Redesigning a minibinder against the phosphodiesterase CpdA

A phenylalanine on a target helix stood out at this site, wrapped by both a loop and a helix of the 77-residue starting minibinder. The target was the 3',5'-cyclic adenosine monophosphate phosphodiesterase CpdA from Eubacteriales.

Target sequence: MALFAISDLHFGTGINKTMDVFGYKWVNHVEKTIENWKDTVTTDDTVIIPGDISWGNNLDEAKSDLDLIDSLPGRKIMLMGNHDYWWQSLSKVCAAYPNILFLQNNYYMYEDMAICGTRGWVCPNSVKFTKEDEKVYNREQLRLKLSLDAAIKSGHGEKIMVVFHYPPVNENHDRSGFINILEQYSEVKKVIYGHIHGISSDSEIFEGLHNGIDYSLVSSDFLNFKPITIEI

Starting binder: QRFSDAELIREGREMLERNGSPGIPLSQFSHLDTPRGRAIEDQLYERYRAFLAERGIDAGSEATEAQAPEIFRAFLQ

In silico complex, binder last:
């Protein structure tokens, strides 16, 4: 059994909302993603999908996207991104897709490792950080603690991987409240995140080992629309 | 339809500035976890799609890939 990750699927098949308006690399991205997934993932594997999964504004609009993902090989663990408006409550999405695992203020097990996470938000930065951003940023730190503590309290937190949709640092890789929280839990070994597209081609990406924690960007366009193996 | 073109363009410029680079896909504009922010994103997407159609621009063409940041920036003008 292998563990994979890919974020920012940006499916929009139910509402004819496509990504190719943003550039050539997105042409046929749904078909590329499906083909690569079927070539890589087996039914015994697990795939973590860190947000921005479907453009649908509700479950009816997202249905074709979610049915498609549900039909793909492997066990899916999903995290909400900033465009997943169809994800209106945990109980509703769990009832609609009982074979998909939805990560929100909870955790799931992959072998002996707990999968924790939260959406995250923009981190404080020198460009623009509003009072509204601060409110969401602070709330997301509390949600990170809820997820981590759920695993620890249940006795399943001996080894932890954390999933974000947003990067846990700003563009300068300055420490954030997210990093401070993560480093308080010695059980945290791996972090993955998405959200970032194309813009980082000349920028240093926050990846690799930092204070005992290994960080990876898993956005779909960065991965050339192929789920990447996560090695712990 | 709740927002004028001028309001959408202003909001689009402000959101692009917050993400630090021209040419970032519109999907990175949502920094507000609110119904208003979601409505702005949806309307910006439809306006950009209309902008491309009105000018006969195929932004997904390999031939236009290098111009994609300029095309998006022109939309926000």
């Amino acid at each position: 059994m292998a563990l994979f990750a890919i974020s920012d699927l940006h499916f929009g098949t139910g509402i004819n909302k496509t990504m190719d308006v943003f550039g050539y690399k997105w042409v046929n991205h749904v078909e590329k993603t499906i083909e690569n997934w079927k070539d890589t993932v087996t039914t015994d594997d697990t795939v973590i999908i860190p947000g921005d999964i479907s453009w649908g504004n509700n479950l009816d609009e997202a249905k074709s996207d979610l049915d498609l993902i549900d039909s793909l090989p492997g066990r899916k663990i999903m995290l909400m991104g900033n465009h997943d408006y169809w994800w209106q409550s945990l109980s509703k999405v769990c009832a609609a897709y009982p074979n998909i695992l939805f990560l929100q203020n909870n955790y799931y097990m992959y072998e002996d490792m707990a999968i924790c996470g939260t959406r995250g938000w923009v981190c404080p930065n020198s460009v623009k950080f509003t009072k509204e951003d601060e409110k969401v940023y602070n709330r997301e730190q509390l949600r990170l603690k809820l997820s981590l503590d759920a695993a620890i309290k249940s006795g399943h937190g001996e080894k932890i991987m954390v999933v974000f949709h947003y990067p846990p640092v700003n563009e300068n890789h300055d420490r954030s409240g997210f990093i401070n929280i993560l480093e308080q839990y010695s059980e945290v070994k791996k972090v993955i995140y998405g959200h970032i597209h194309g813009i980082s081609s000349d920028s240093e990406i926050f990846e690799g080992l930092h204070n005992g924690i290994d960080y990876s960007l898993v956005s779909s366009d960065f991965l050339n629309f192929k789920p990447i193996t996560i090695e712990i | 339809q709740r927002f004028s073109d001028a309001e959408l363009i202003r909001e689009g410029r402000e959101m692009l500035e917050r993400n630090g680079s021209p040419g970032i896909p519109l999907s990175q504009f949502s920094h507000l976890d609110t119904p208003r922010g979601r409505a702005i994103e949806d309307q910006l997407y439809e306006r950009y799609r209309a902008f491309l159609a009105e000018r006969g621009i195929d932004a997904g063409s390999e031939a236009t890939e290098a111009q994609a940041p300029e095309i998006f920036r022109a939309f926000l003008q």

All structures and binding outcomes here were predicted by computation, not measured. Each mutant was built from the best design so far, and every replacement was in the binder.

Under E to R at position 41, predicted binding was better, and the replacement was kept. In the binder's second helix, glutamate had hydrogen-bonded to target H83 and Y85. Arginine still touched both and also reached W55 and N57, and that longer reach probably outweighed the like charge of nearby target K17.

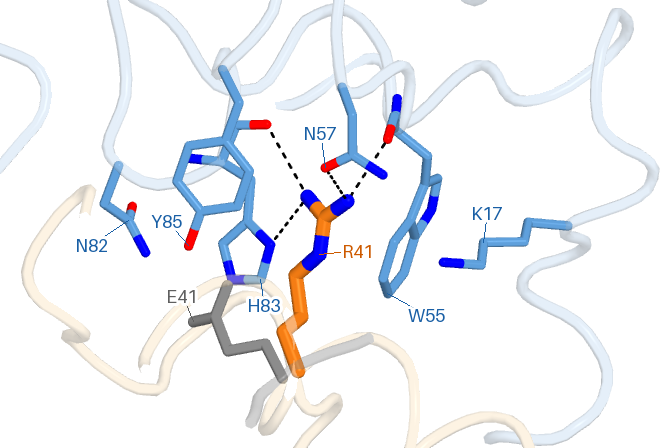
E to R at position 41, old side chain gray and new orange, with target K17, W55, N57, H83 and Y85 in blue. In every panel, a dashed line is a polar contact in that particular model; only those that persist from model to model count as bonds in the text.

Once S to F at position 21 was made, the modelled grip stayed about the same, so serine remained. This loop position went from having no steady partner to resting against target P167, N170, E171 and I196. Extra contact alone did not ensure a gain.

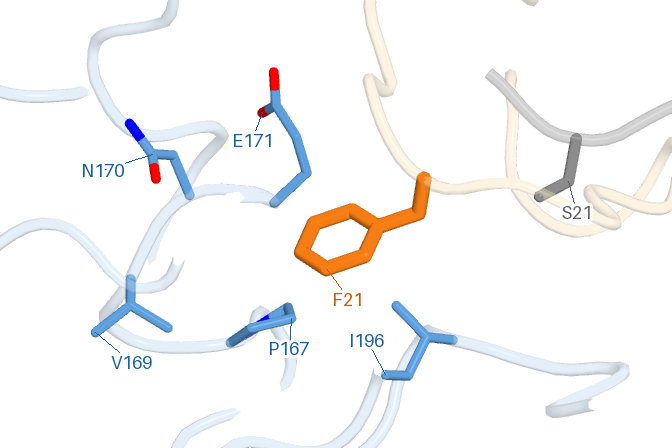
S to F at position 21 near target P167, N170, E171 and I196, with the old binder overlaid on the new pose.

Versus the best design so far, R to E at position 41 with S to D at position 61 was predicted to bind worse. Position 61 only grazed target Y24 either way, while position 41 gave up target W55 and N57, making the reversal the likelier cause.

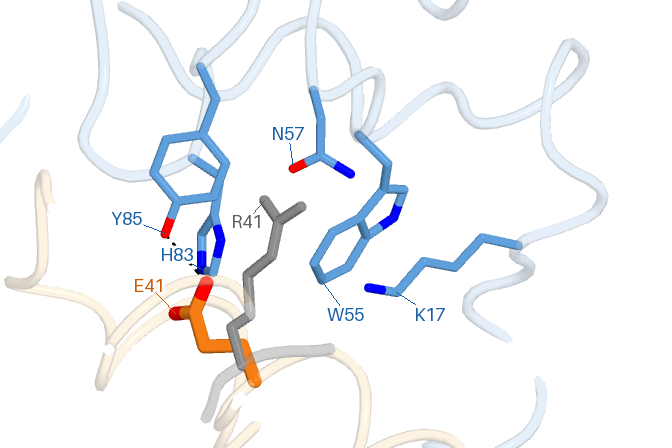
R to E at position 41 among target K17, W55, N57, H83 and Y85.

The mutant with E to A at position 17 was expected to bind about as well as the best design so far, and was set aside. Both side chains, in the first helix, merely brushed target V127.

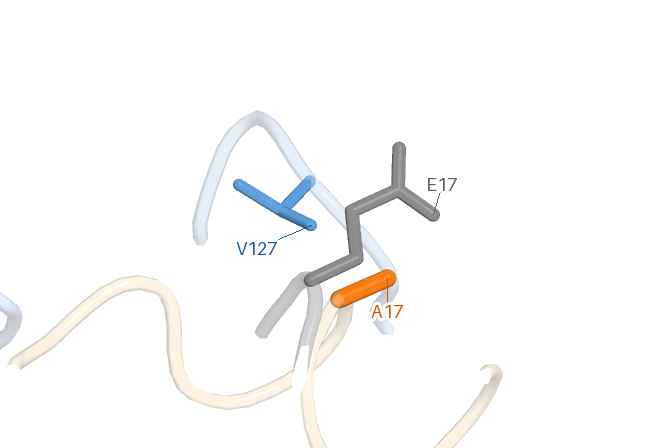
E to A at position 17 beside target V127.

For F to T at position 29, the computed call was unfavorable. The binder loop lost a backbone hydrogen bond to target N82. Since that bond did not use the ring, phenylalanine may have helped by holding the loop in shape.

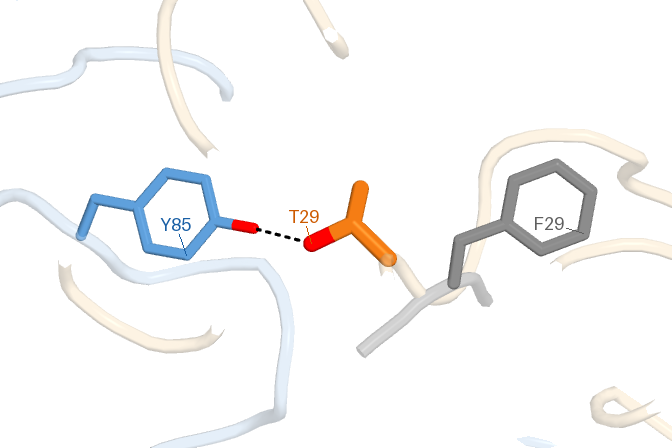
F to T at position 29 near target Y85, with the old binder overlaid on the new pose.

As far as predicted binding went, L to I at position 26, R to K at position 41 and F to P at position 72 were together severely detrimental. Leucine had touched target F22, arginine had bonded to W55, N57 and H83, and phenylalanine had skimmed F22. The mutant could not be placed reliably, so its contacts offered no explanation, though proline may have disrupted the third helix.

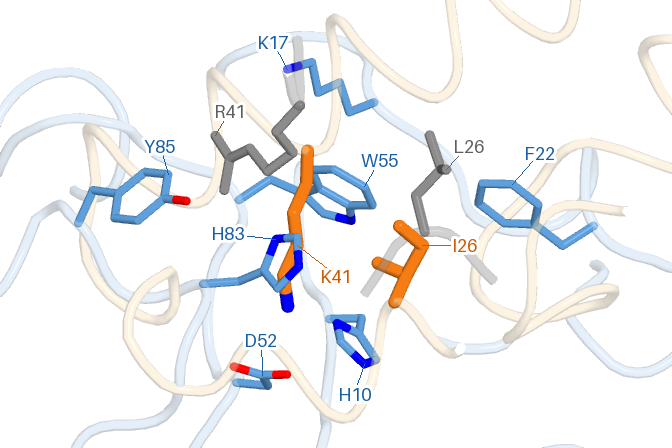
R to K at position 41 and L to I at position 26, overlaid on the earlier pose near target F22, W55, H83 and Y85.

Under N to D at position 19 and L to F at position 32, predicted binding was essentially unaffected, and neither was retained. Position 19 lacked a steady partner throughout. The larger ring at loop position 32 added target V136 to leucine's contacts with W121 and E132.

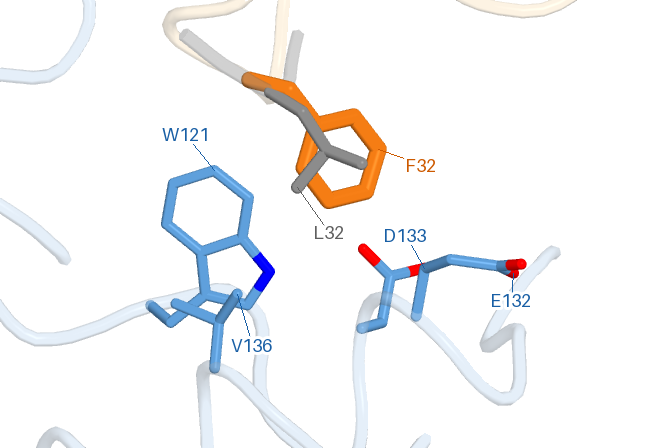
L to F at position 32 against target W121, E132, D133 and V136.

Once F to L at position 29, Y to T at position 48 and A to R at position 59 were made, the modelled grip was far looser. Arginine gained a salt bridge to target D20, but position 29 lost target N82 and the short threonine no longer reached V21 or F22. Those losses plausibly outweighed the new charge pair.

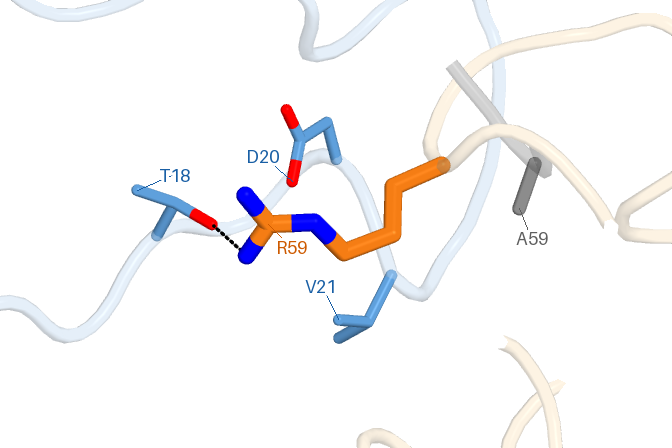
A to R at position 59 beside target T18, D20 and V21.

Versus the best design so far, E to Y at position 17 was predicted to bind about equally well, and was dropped. Tyrosine lay against target V127, which glutamate had only grazed, while binder L26 lost its backbone bond to target H83.

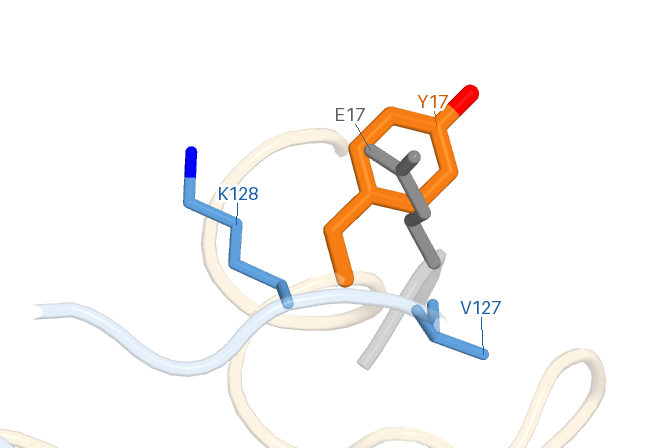
E to Y at position 17 near target V127 and K128, with the old binder overlaid on the new pose.

The mutant with L to F at position 32 and G to A at position 60 was expected to bind more tightly, and both were carried forward. Phenylalanine again reached target V136, while alanine nestled against target D20 in place of glycine's backbone hydrogen bond. Fuller packing or a stiffer loop may have helped, but neither replacement was tested alone.

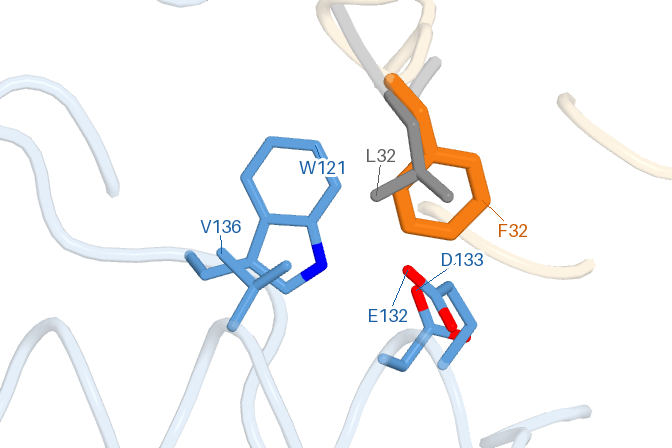
L to F at position 32 with target W121, E132, D133 and V136.

When E to A at position 17 was evaluated on this background, the computed call was unfavorable. Glutamate by now formed a salt bridge with target K128, which alanine could not supply. That probably explained why a previously harmless replacement had become costly.

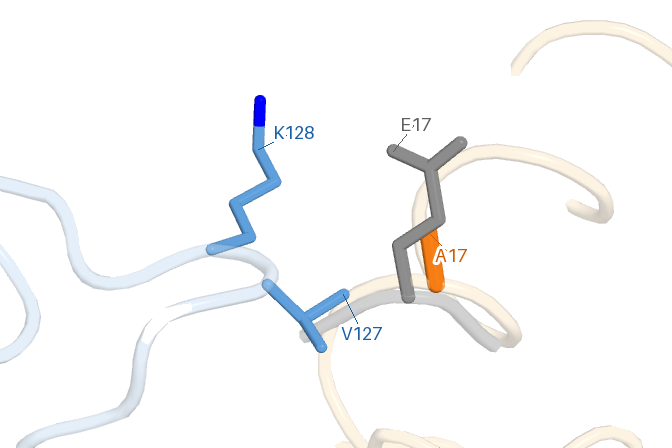
E to A at position 17 beside target V127 and K128.

For predicted binding, E to D at position 65 was neutral, and glutamate stayed. The shorter acid in the third helix still lay against target Y24 and added a hydrogen bond to its backbone, without evident benefit.

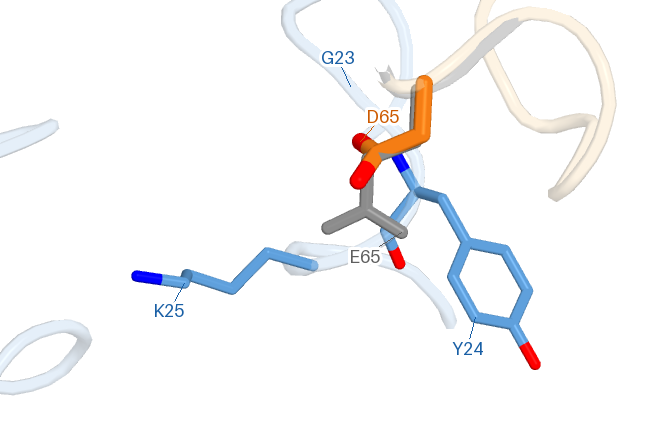
E to D at position 65 beside target G23, Y24 and K25.

Under E to W at position 46, L to F at position 52 and A to M at position 59, predicted binding was far worse. Tryptophan leaned on target K17, the other two kept target V21, and methionine reached target D20 as binder A60 lost it. These contacts hardly explained so large a drop, although crowding was possible.

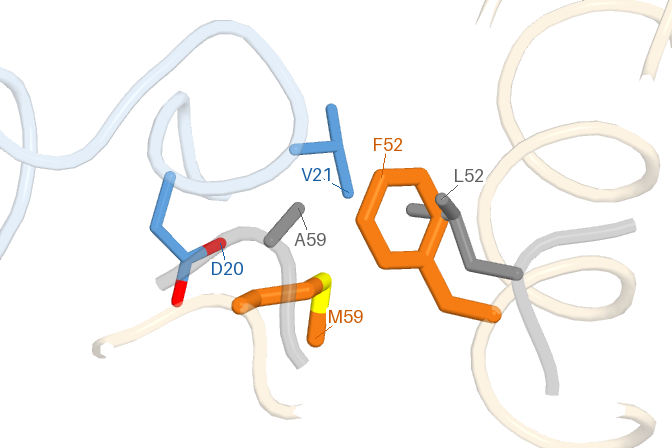
A to M at position 59 and L to F at position 52 around target D20 and V21.

Once Q to F at position 28, R to V at position 38 and L to R at position 52 were made, the modelled grip weakened greatly. Positions 38 and 52 still touched target Y85 and V21, respectively. However, position 28 lost its backbone bond to target H195, and binder F32 left target W121 and E132, suggesting that the loop had shifted.

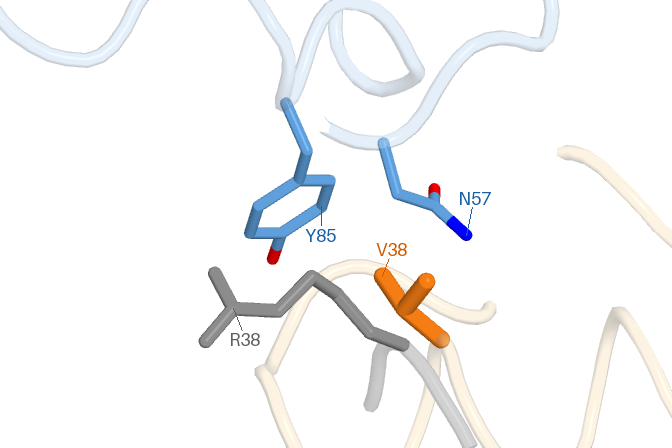
R to V at position 38 near target N57 and Y85.

Versus the best design so far, G to P at position 20 was predicted to bind better, and was adopted. Glycine had scarcely reached target E171, whereas proline fitted against N125, V127 and E171, and binder I24 gained a backbone bond to target H197. Proline's ring probably both supplied surface and steadied the loop.

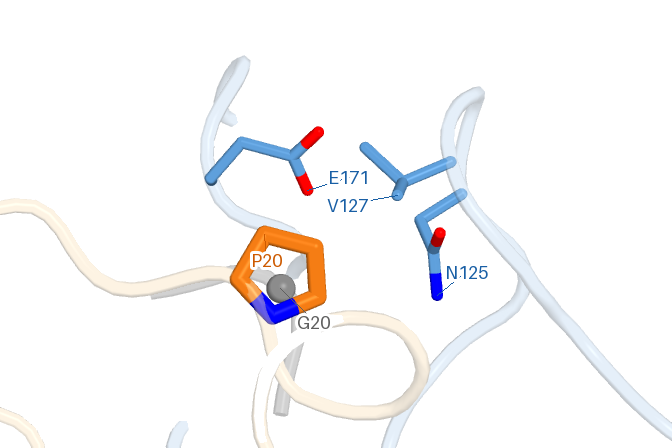
G to P at position 20 among target N125, V127 and E171.

The mutant with N to D at position 19, S to F at position 21 and A to M at position 68 was expected to bind more tightly, and all three were kept. Aspartate preserved asparagine's contacts with target V122 and H195. Phenylalanine covered target P167, N170, E171 and I196, and methionine settled onto F22 and G23, which alanine had barely reached. Added nonpolar contact was a plausible cause, but credit could not be divided: the first two had appeared in neutral mutants, and methionine was never tried alone.

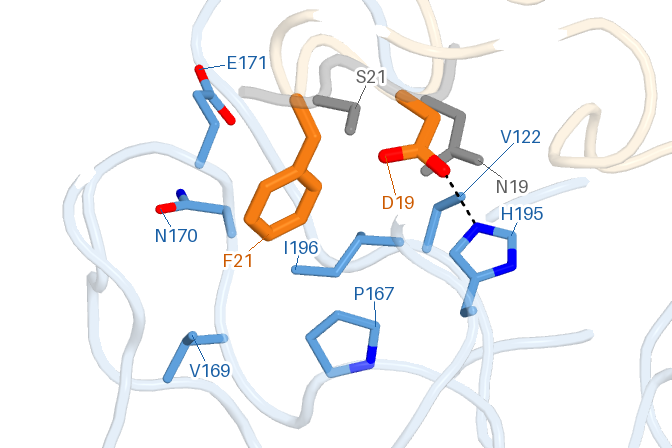
S to F at position 21 and N to D at position 19 near target V122, P167, N170, E171, H195 and I196.

For E to D at position 14 with D to A at position 33, the computed call was neutral, and neither was adopted. The shorter acid lost its packing against target K128 but kept the salt bridge, perhaps the more important contact. Alanine largely let go of target Y85, while the backbone of binder F32 gained a bond to it.

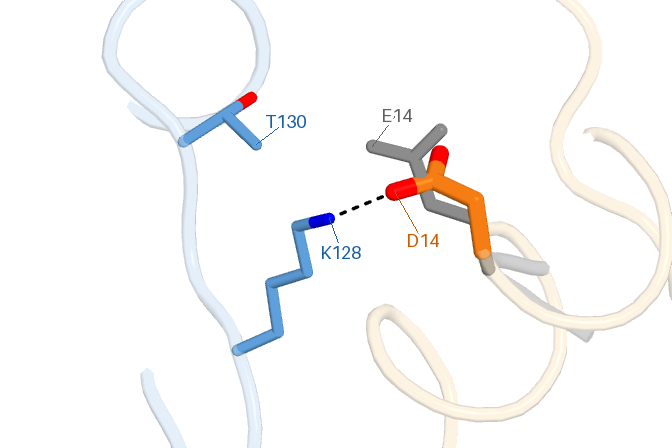
E to D at position 14 beside target K128 and T130.

The best design overall carried D19, P20, F21, F32, R41, A60 and M68. It was predicted to bind far better than the start, with a confidently modelled interface.

Final binder: QRFSDAELIREGREMLERDPFPGIPLSQFSHFDTPRGRAIRDQLYERYRAFLAERGIDAASEATEAQMPEIFRAFLQ

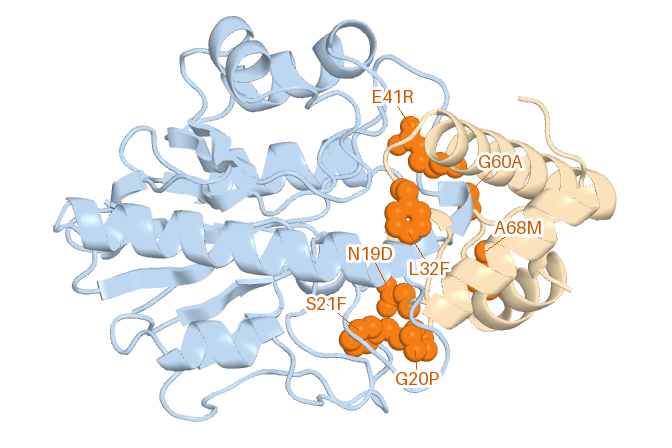
The final complex, target pale blue and binder pale orange, with side chains that differ from the start as orange spheres.

The predictions favored three binder residues most clearly, each supported by a single replacement: arginine at 41 to reach target W55, N57 and H83, proline at 20 against target N125, V127 and E171, and glutamate at 17 once it paired with target K128. They also preferred phenylalanine to threonine at 29, apparently for loop shape. In combinations, they favored aromatic rings at 21 and 32 for the patches around target I196 and W121, along with aspartate at 19, alanine at 60 and methionine at 68.

Around target V21 and F22, the favored designs kept a hydrophobic cover of binder L26, Y45, Y48, L52 and A59. On the less certain evidence of grouped replacements, the changes to avoid were shrinking binder Y48, enlarging positions 52 and 59, disturbing the loop at 28, and putting proline into the third helix.